# Side-chain swaps in a minibinder against a DUF2188 protein

The target is a DUF2188 domain-containing protein from Bradyrhizobium.

Target sequence: MTNASDAPPPGWLFKVENHEGDPFARYIAARIADVDEATEAVREVVEEKIVTPDRNLNKVEVEGMQPGEVRPYNV

Starting binder sequence: MLSILEQKARIIAYAIPEYYIAYRRAAARMIRDGTASPESLERLRRQFLERVRESLEKYRELKAEVEEERRRREQQ

Computed backbone of the complex, before any changes:
Amino acid sequence: MTNASDAPPPGWLFKVENHEGDPFARYIAARIADVDEATEAVREVVEEKIVTPDRNLNKVEVEGMQPGEVRPYNV
Amino acid sequence: MLSILEQKARIIAYAIPEYYIAYRRAAARMIRDGTASPESLERLRRQFLERVRESLEKYRELKAEVEEERRRREQQ
Repeated sequence: MTNASDAPPPGWLFKVENHEGDPFARYIAARIADVDEATEAVREVVEEKIVTPDRNLNKVEVEGMQPGEVRPYNV
Repeated sequence: MLSILEQKARIIAYAIPEYYIAYRRAAARMIRDGTASPESLERLRRQFLERVRESLEKYRELKAEVEEERRRREQQ
């Protein structure tokens, strides 16, 4: 089974929050294909204690990000 | 290349407008759900303002650390 069309997604969107149900939860983008690696990268740069993968990012959403970059999603 | 400190500083600087949007969204939800009262909305407003205050303090700290990091790098 080859999977050239199964290349890993270019990145992940994360929800970060201080507690479950945090009304001030926000979203962080990471241009890191491996979800576990991306999660640790986000944890390293945010203050929030809960970091949860939300969905993959597509090529348009990661345009302008460097490989390995973590940044605010809505900007 | 952004260092970890620089990445942290950027993320906290952009968080403030995101917290405002979250505040507006949470207030609207409370109204829709029938849980809004003068007291609950004031509590939410205070939580928002405290989050902004904390973020500004953290940003000032991070900005100072970024400048010290750059100065050390220039001395080498």

Every structure and binding outcome described here is a computed prediction, not a measurement.

## Candidate 1

Once the binder's Glu18 is swapped to Asp, binding is expected to decrease relative to the starting design. Both side chains rest against target Arg26 from the binder's first helix. Elsewhere, binder Arg10 loses its hydrogen bond to the backbone of target Val70, and binder Tyr14 leaves target Val75. Asp has the same charge with less reach, so the helix may have to shift to accommodate it.

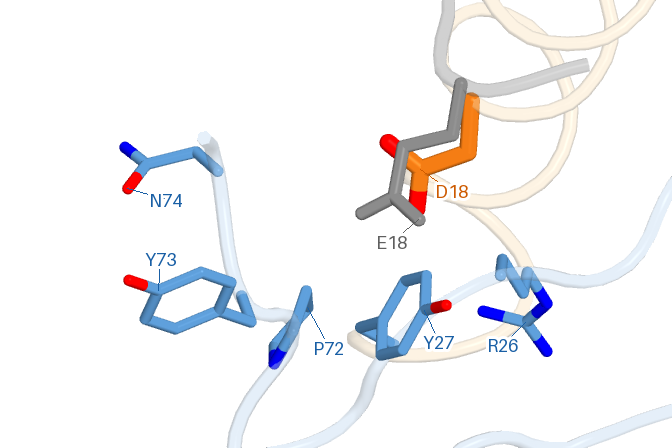
Glu18 to Asp near target Arg26, Tyr27 and Pro72, with the old side chain gray, the new one orange and the target's residues blue. Only one of the repeated predictions is pictured each time, with dashes for its possible hydrogen bonds; the description keeps to bonds found in a majority of the models.

## Candidate 2

Here Gln7 to Trp, in the first helix, sharply lowers predicted binding. Gln only grazes target Val45 and Val70, whereas Trp lies against target Gly68, Glu69 and Val70. More contact need not mean a better fit, and the rigid ring may be too bulky for this spot.

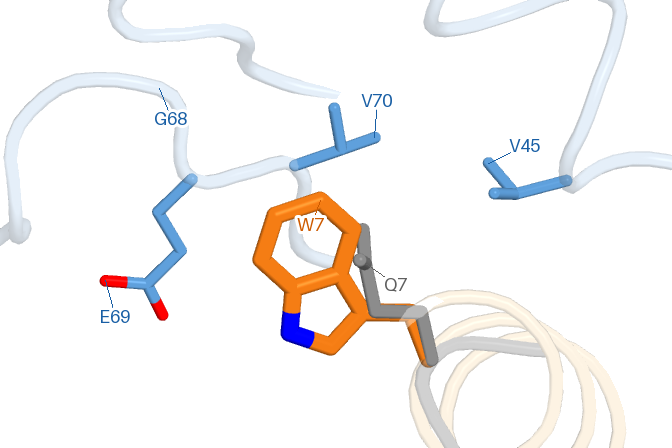
Gln7 to Trp beside target Val45, Gly68, Glu69 and Val70.

## Candidate 3

The variant with Ile4 to Leu, Ile11 to Val and Tyr14 to Ile is predicted to bind about as tightly as the starting design. Binder position 4 keeps target Glu44 but loses Val45, position 11 gives up a backbone hydrogen bond to target Arg26, and position 14 leaves target Val75. Binder Val11 still covers target Val45 and Pro72, which may preserve enough hydrophobic contact. The swaps are not kept.

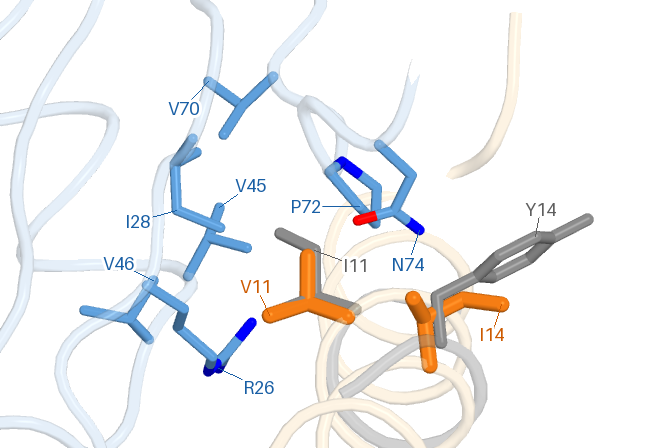
Ile11 to Val and Tyr14 to Ile among target Arg26, Val45 and Pro72.

## Candidate 4

Tyr14 to Ala, Pro17 to Ile and Ala22 to Lys together are expected to leave binding roughly as is. Binder Ala14 keeps target Pro72 but not Val75, and position 17 has no stable partner before or after. Where Ala22 meets only target Phe24, Lys also reaches target Arg26 and hydrogen bonds to the backbone of target Ala25. Gains and losses may cancel, and the starting design stays.

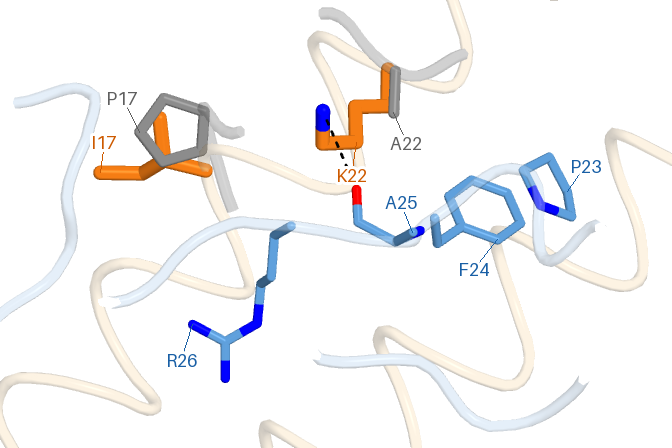
Ala22 to Lys and Pro17 to Ile, with target Phe24, Ala25 and Arg26.

## Candidate 5

With Lys8 to Trp, Arg10 to Pro and Glu18 to Met, binding is expected to fall steeply. The original residues touch target Val45, form a salt bridge with target Glu69 and lean on target Arg26, respectively. The variant cannot be placed reliably on the target, so its contacts are unknown. Proline could disrupt the first helix, but its effect is not isolated.

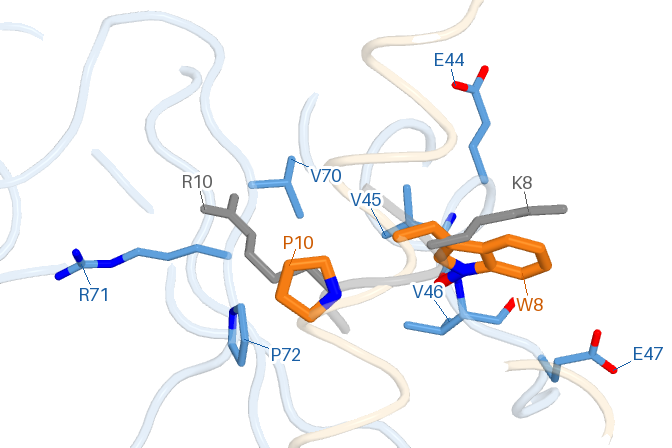
Lys8 to Trp and Arg10 to Pro, with target Val45, Glu47 and Val70.

## Candidate 6

Here Arg25 to Gln keeps predicted binding about steady. Neither side chain makes lasting contact with the target, so this first-helix position appears to lie outside the interface. Binder Tyr14 slips off target Val75 at no evident cost. The swap is not carried forward.

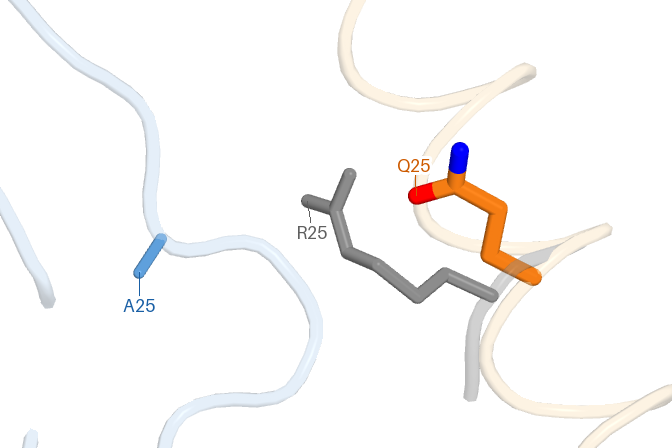
Arg25 to Gln, shown with target Ala25.

## Candidate 7

The Ile4 to Lys variant is predicted to bind more tightly than the starting design. Ile, near the start of the first helix, rests on Glu44 and Val45 in a target helix. Lys keeps the Val45 contact and forms a salt bridge with Glu44, probably because a carbon chain with a positive tip suits this half-greasy, half-acidic patch. Binder Met1 also gains contact with target Gln66 and Glu69, and binder Gln7 hydrogen bonds to the backbone of target Val70. This becomes the best design so far.

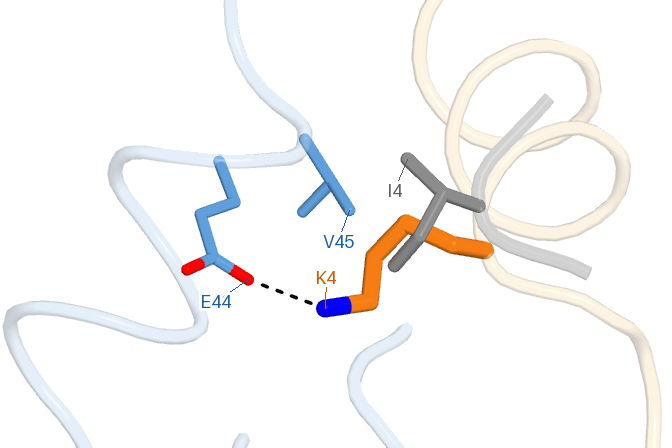
Ile4 to Lys beside target Glu44 and Val45.

## Candidate 8

Lys4 to Tyr, Lys8 to Arg and Ala15 to Ser are expected to weaken binding greatly compared with the best design so far. Tyr trades the salt bridge with target Glu44 for a hydrogen bond to its backbone. Arg, like Lys, touches target Val45 and pairs with Glu47, while Ser loosens Ala's contact with target Arg26. The lost charge pair is one plausible cause.

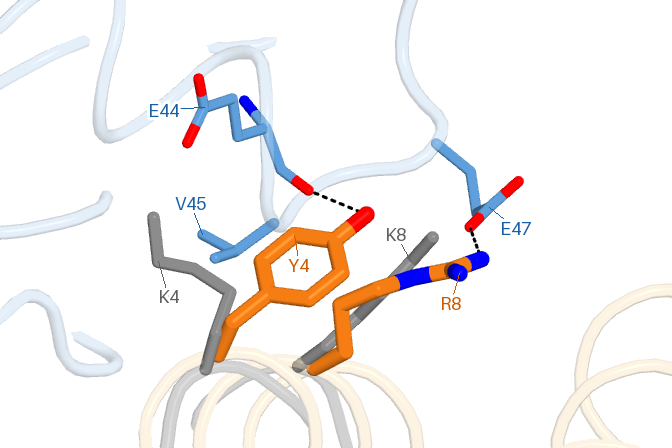
Lys8 to Arg and Lys4 to Tyr near target Glu44, Val45 and Glu47.

## Candidate 9

Once Tyr19 to Met, Ala26 to Met and Arg51 to Leu are made, predicted binding drops far below the best design so far. Binder Met19 stays on target Phe24 but loses Arg26 and the hydrogen bond to Glu48. On the binder's second helix, Leu51 also keeps target Phe24 but lacks Arg's salt bridge with Asp22. Binder Met26 settles against target Pro23, which apparently cannot make up for these polar losses.

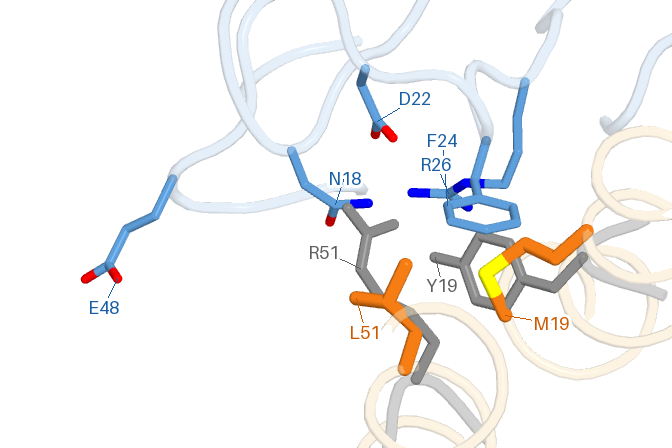
Arg51 to Leu and Tyr19 to Met around target Asp22, Phe24, Arg26 and Glu48.

## Candidate 10

Here Lys8 to Ile, Arg10 to Phe and Ala15 to Glu lower predicted binding by a wide margin. No dependable bound structure emerges. The swaps remove the positive partners of target Glu47 and Glu69 and enlarge the small residue facing target Arg26, and any of these changes could contribute.

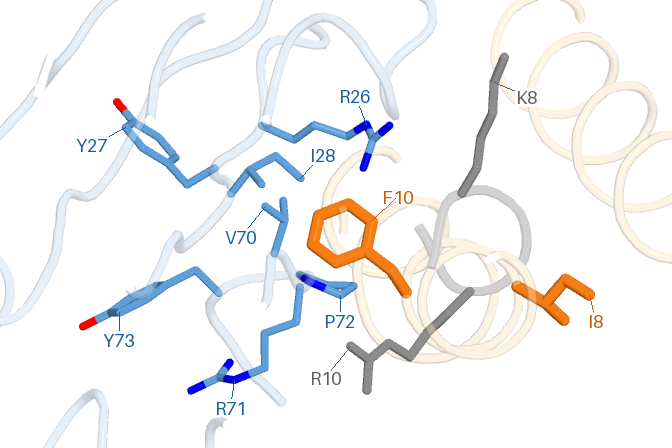
Arg10 to Phe and Lys8 to Ile, laid onto the earlier design's pose, with target Arg26, Val70, Arg71 and Pro72.

## Candidate 11

The Arg51 to Gln variant is predicted to bind less tightly than the best design so far. Arg pairs with target Asp22 and lies against Phe24 in the same loop, while Gln only hydrogen bonds to target Asn18. Binder Tyr19 also loses its bond to target Glu48. This single swap suggests that the loop prefers a long, positive side chain here.

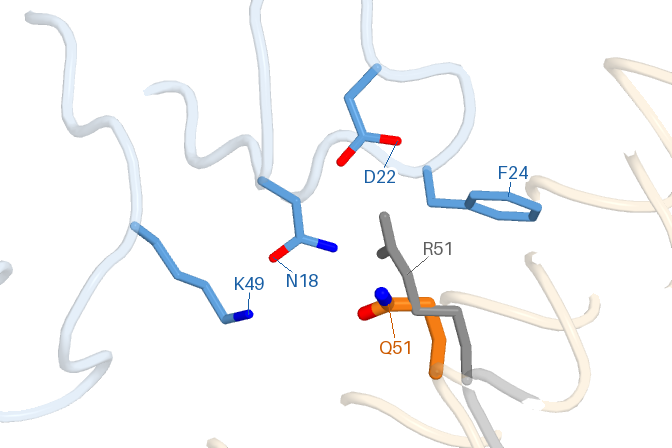
Arg51 to Gln near target Asn18, Asp22 and Phe24.

## Candidate 12

Lys8 to Arg, Tyr19 to Met and Ala22 to Ser are expected to weaken binding severely. Arg preserves Lys's contacts with target Val45 and Glu47, and Ser adds a hydrogen bond to the backbone of target Ala25. Met again keeps target Phe24 while losing Arg26 and Glu48. That makes position 19 the leading suspect, although these combined swaps cannot prove it.

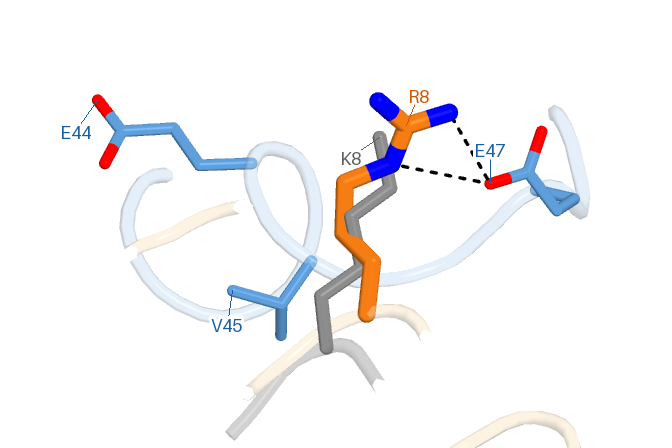
Lys8 to Arg beside target Glu44, Val45 and Glu47.

## Candidate 13

With Arg10 to Asp, binding is expected to decrease sharply. Arg runs along a target strand, pairing with Glu69, hydrogen bonding to the Val70 backbone and touching Arg71 and Pro72. Asp holds none of these contacts. Its negative charge may be repelled by target Glu69, and Asp is also poorly suited to helices.

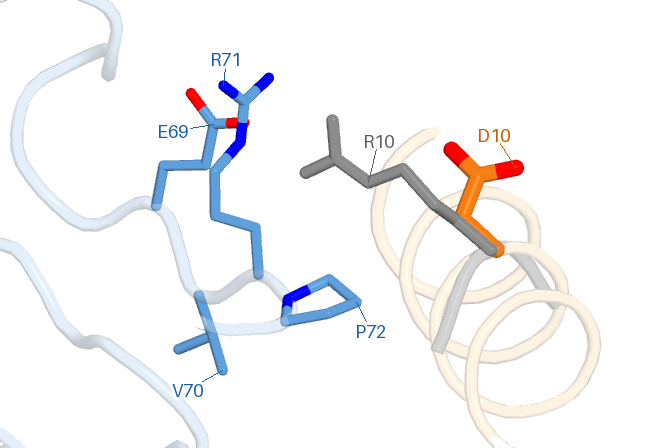
Arg10 to Asp alongside target Glu69, Val70, Arg71 and Pro72.

## Candidate 14

Here Lys8 to Gln, Glu18 to Asp and Leu44 to Met greatly lower predicted binding. Binder Gln8 loses the salt bridge with target Glu47 and bonds to the backbone of target Glu44 instead. Binder Asp18 still touches target Arg26 but no longer forms a salt bridge with it, while binder Met44 adds target Pro23 to its Phe24 contact. The lost charge pairs may outweigh the additions.

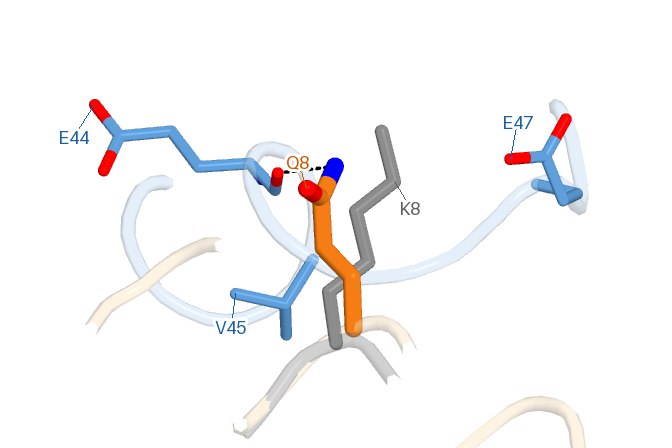
Lys8 to Gln near target Glu44, Val45 and Glu47.

## Candidate 15

The Arg10 to Gln variant is predicted to bind about as tightly as the best design so far. Gln touches only target Pro72, giving up the Glu69 salt bridge and the Val70 hydrogen bond. Those bonds therefore look dispensable, and the drop in candidate 13 probably reflects what Asp introduces more than what it removes. The binder retains Arg10.

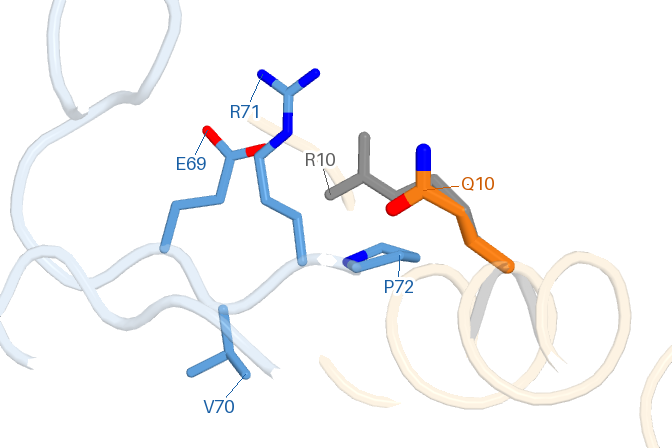
Arg10 to Gln beside target Glu69, Val70, Arg71 and Pro72.

## Candidate 16

Arg10 to Lys, Ile11 to Leu and Lys58 to Asn are expected to weaken binding a great deal. Binder Lys10 finds no stable partner, and binder Asn58 hydrogen bonds to target Glu47, where Lys had rested. Binder Leu11 loses target Ile28, Val70 and the backbone hydrogen bond to Arg26. Since position 10 tolerates Gln, the altered shape at position 11 is a reasonable but unconfirmed explanation.

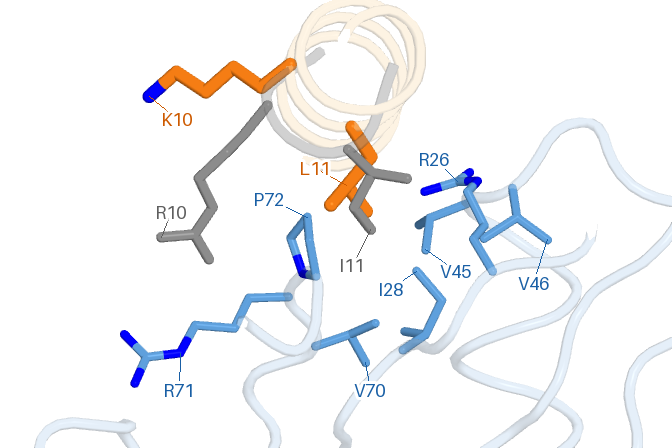
Ile11 to Leu and Arg10 to Lys among target Arg26, Ile28, Val45, Val70 and Pro72.

## Candidate 17

Once Tyr19 is swapped to Ile, binding is expected to fall far below the best design so far. Like Met, Ile keeps target Phe24 but loses Arg26 and the Glu48 hydrogen bond. Binder Arg51 now pairs with target Glu48, but sits close to the like charge of target Arg26. With the position tested alone, Tyr's ring and hydroxyl appear to offer something a plain hydrophobic side chain cannot.

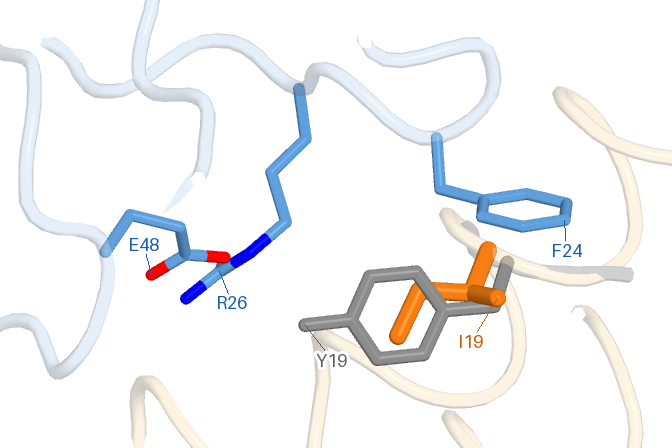
Tyr19 to Ile near target Phe24, Arg26 and Glu48.

## Candidate 18

Here Tyr14 to Asn, Leu44 to Glu and Arg51 to His lower predicted binding. Asn keeps target Pro72 but loses Val75, and Glu puts a charge where Leu met the nonpolar ring of target Phe24. His replaces the salt bridge to target Asp22 with a hydrogen bond. That echoes candidate 11, though the other swaps may share the cost.

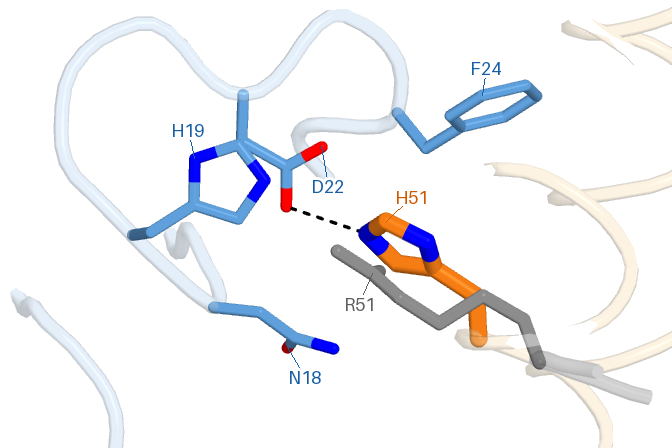
Arg51 to His beside target Asn18, Asp22 and Phe24.

## Candidate 19

The variant with Leu2 to Pro, Gln7 to Met and Ala22 to Lys is predicted to bind more tightly than the best design so far. In the binder's opening loop, Pro touches target Glu69, whereas Leu had no steady partner. Met exchanges Gln's hydrogen bond for contact with target Val45, Glu69 and Val70, perhaps flexing to fit where Trp could not. Lys extends beyond target Phe24 to Arg26 and bonds to the Ala25 backbone, as it does in candidate 4 without a net gain. No swap can take sole credit, and all three are kept.

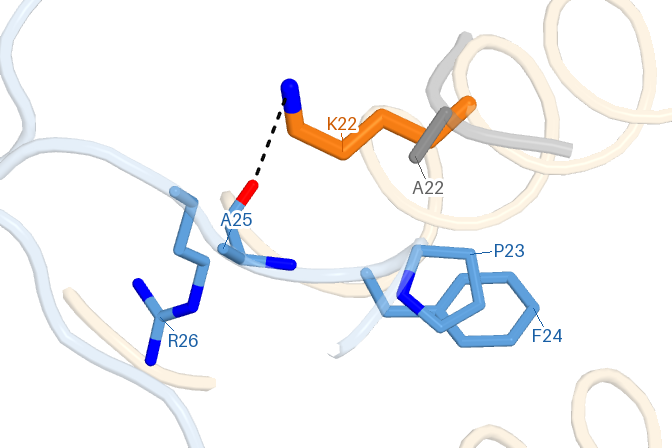
Ala22 to Lys beside target Phe24, Ala25 and Arg26.

## The final design

Candidate 19 is the best overall, with stronger predicted binding than the start and a confidently modelled interface. It carries Leu2 to Pro, Ile4 to Lys, Gln7 to Met and Ala22 to Lys.

Final binder sequence: MPSKLEMKARIIAYAIPEYYIKYRRAAARMIRDGTASPESLERLRRQFLERVRESLEKYRELKAEVEEERRRREQQ

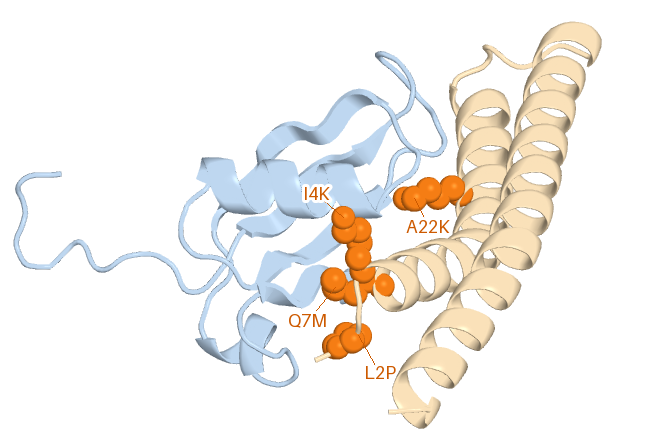
The whole final complex, with the target pale blue, the binder pale orange and the side chains that differ from the start as orange spheres.

## What this target wants

The predictions favor hydrophobic contact with target Phe24, Val45 and Pro72, bordered by long positive side chains that reach the target's acids. Single swaps give the clearest support to binder Lys4 against target Glu44, binder Tyr19 between target Phe24 and Glu48, and binder Arg51 against target Asp22. They also favor Glu over Asp at binder position 18, beside target Arg26.

Combined swaps give more tentative support to the binder's Lys8, Ile11 and small Ala15, and to Pro2, Met7 and Lys22 as a set. Binder positions 14, 17 and 25 appear tolerant, and position 10 accepts Gln as well as Arg.

In the binder, the predictions argue against Trp at position 7, Asp at position 10, an aliphatic replacement for Tyr19, and giving up the positive charge at position 51.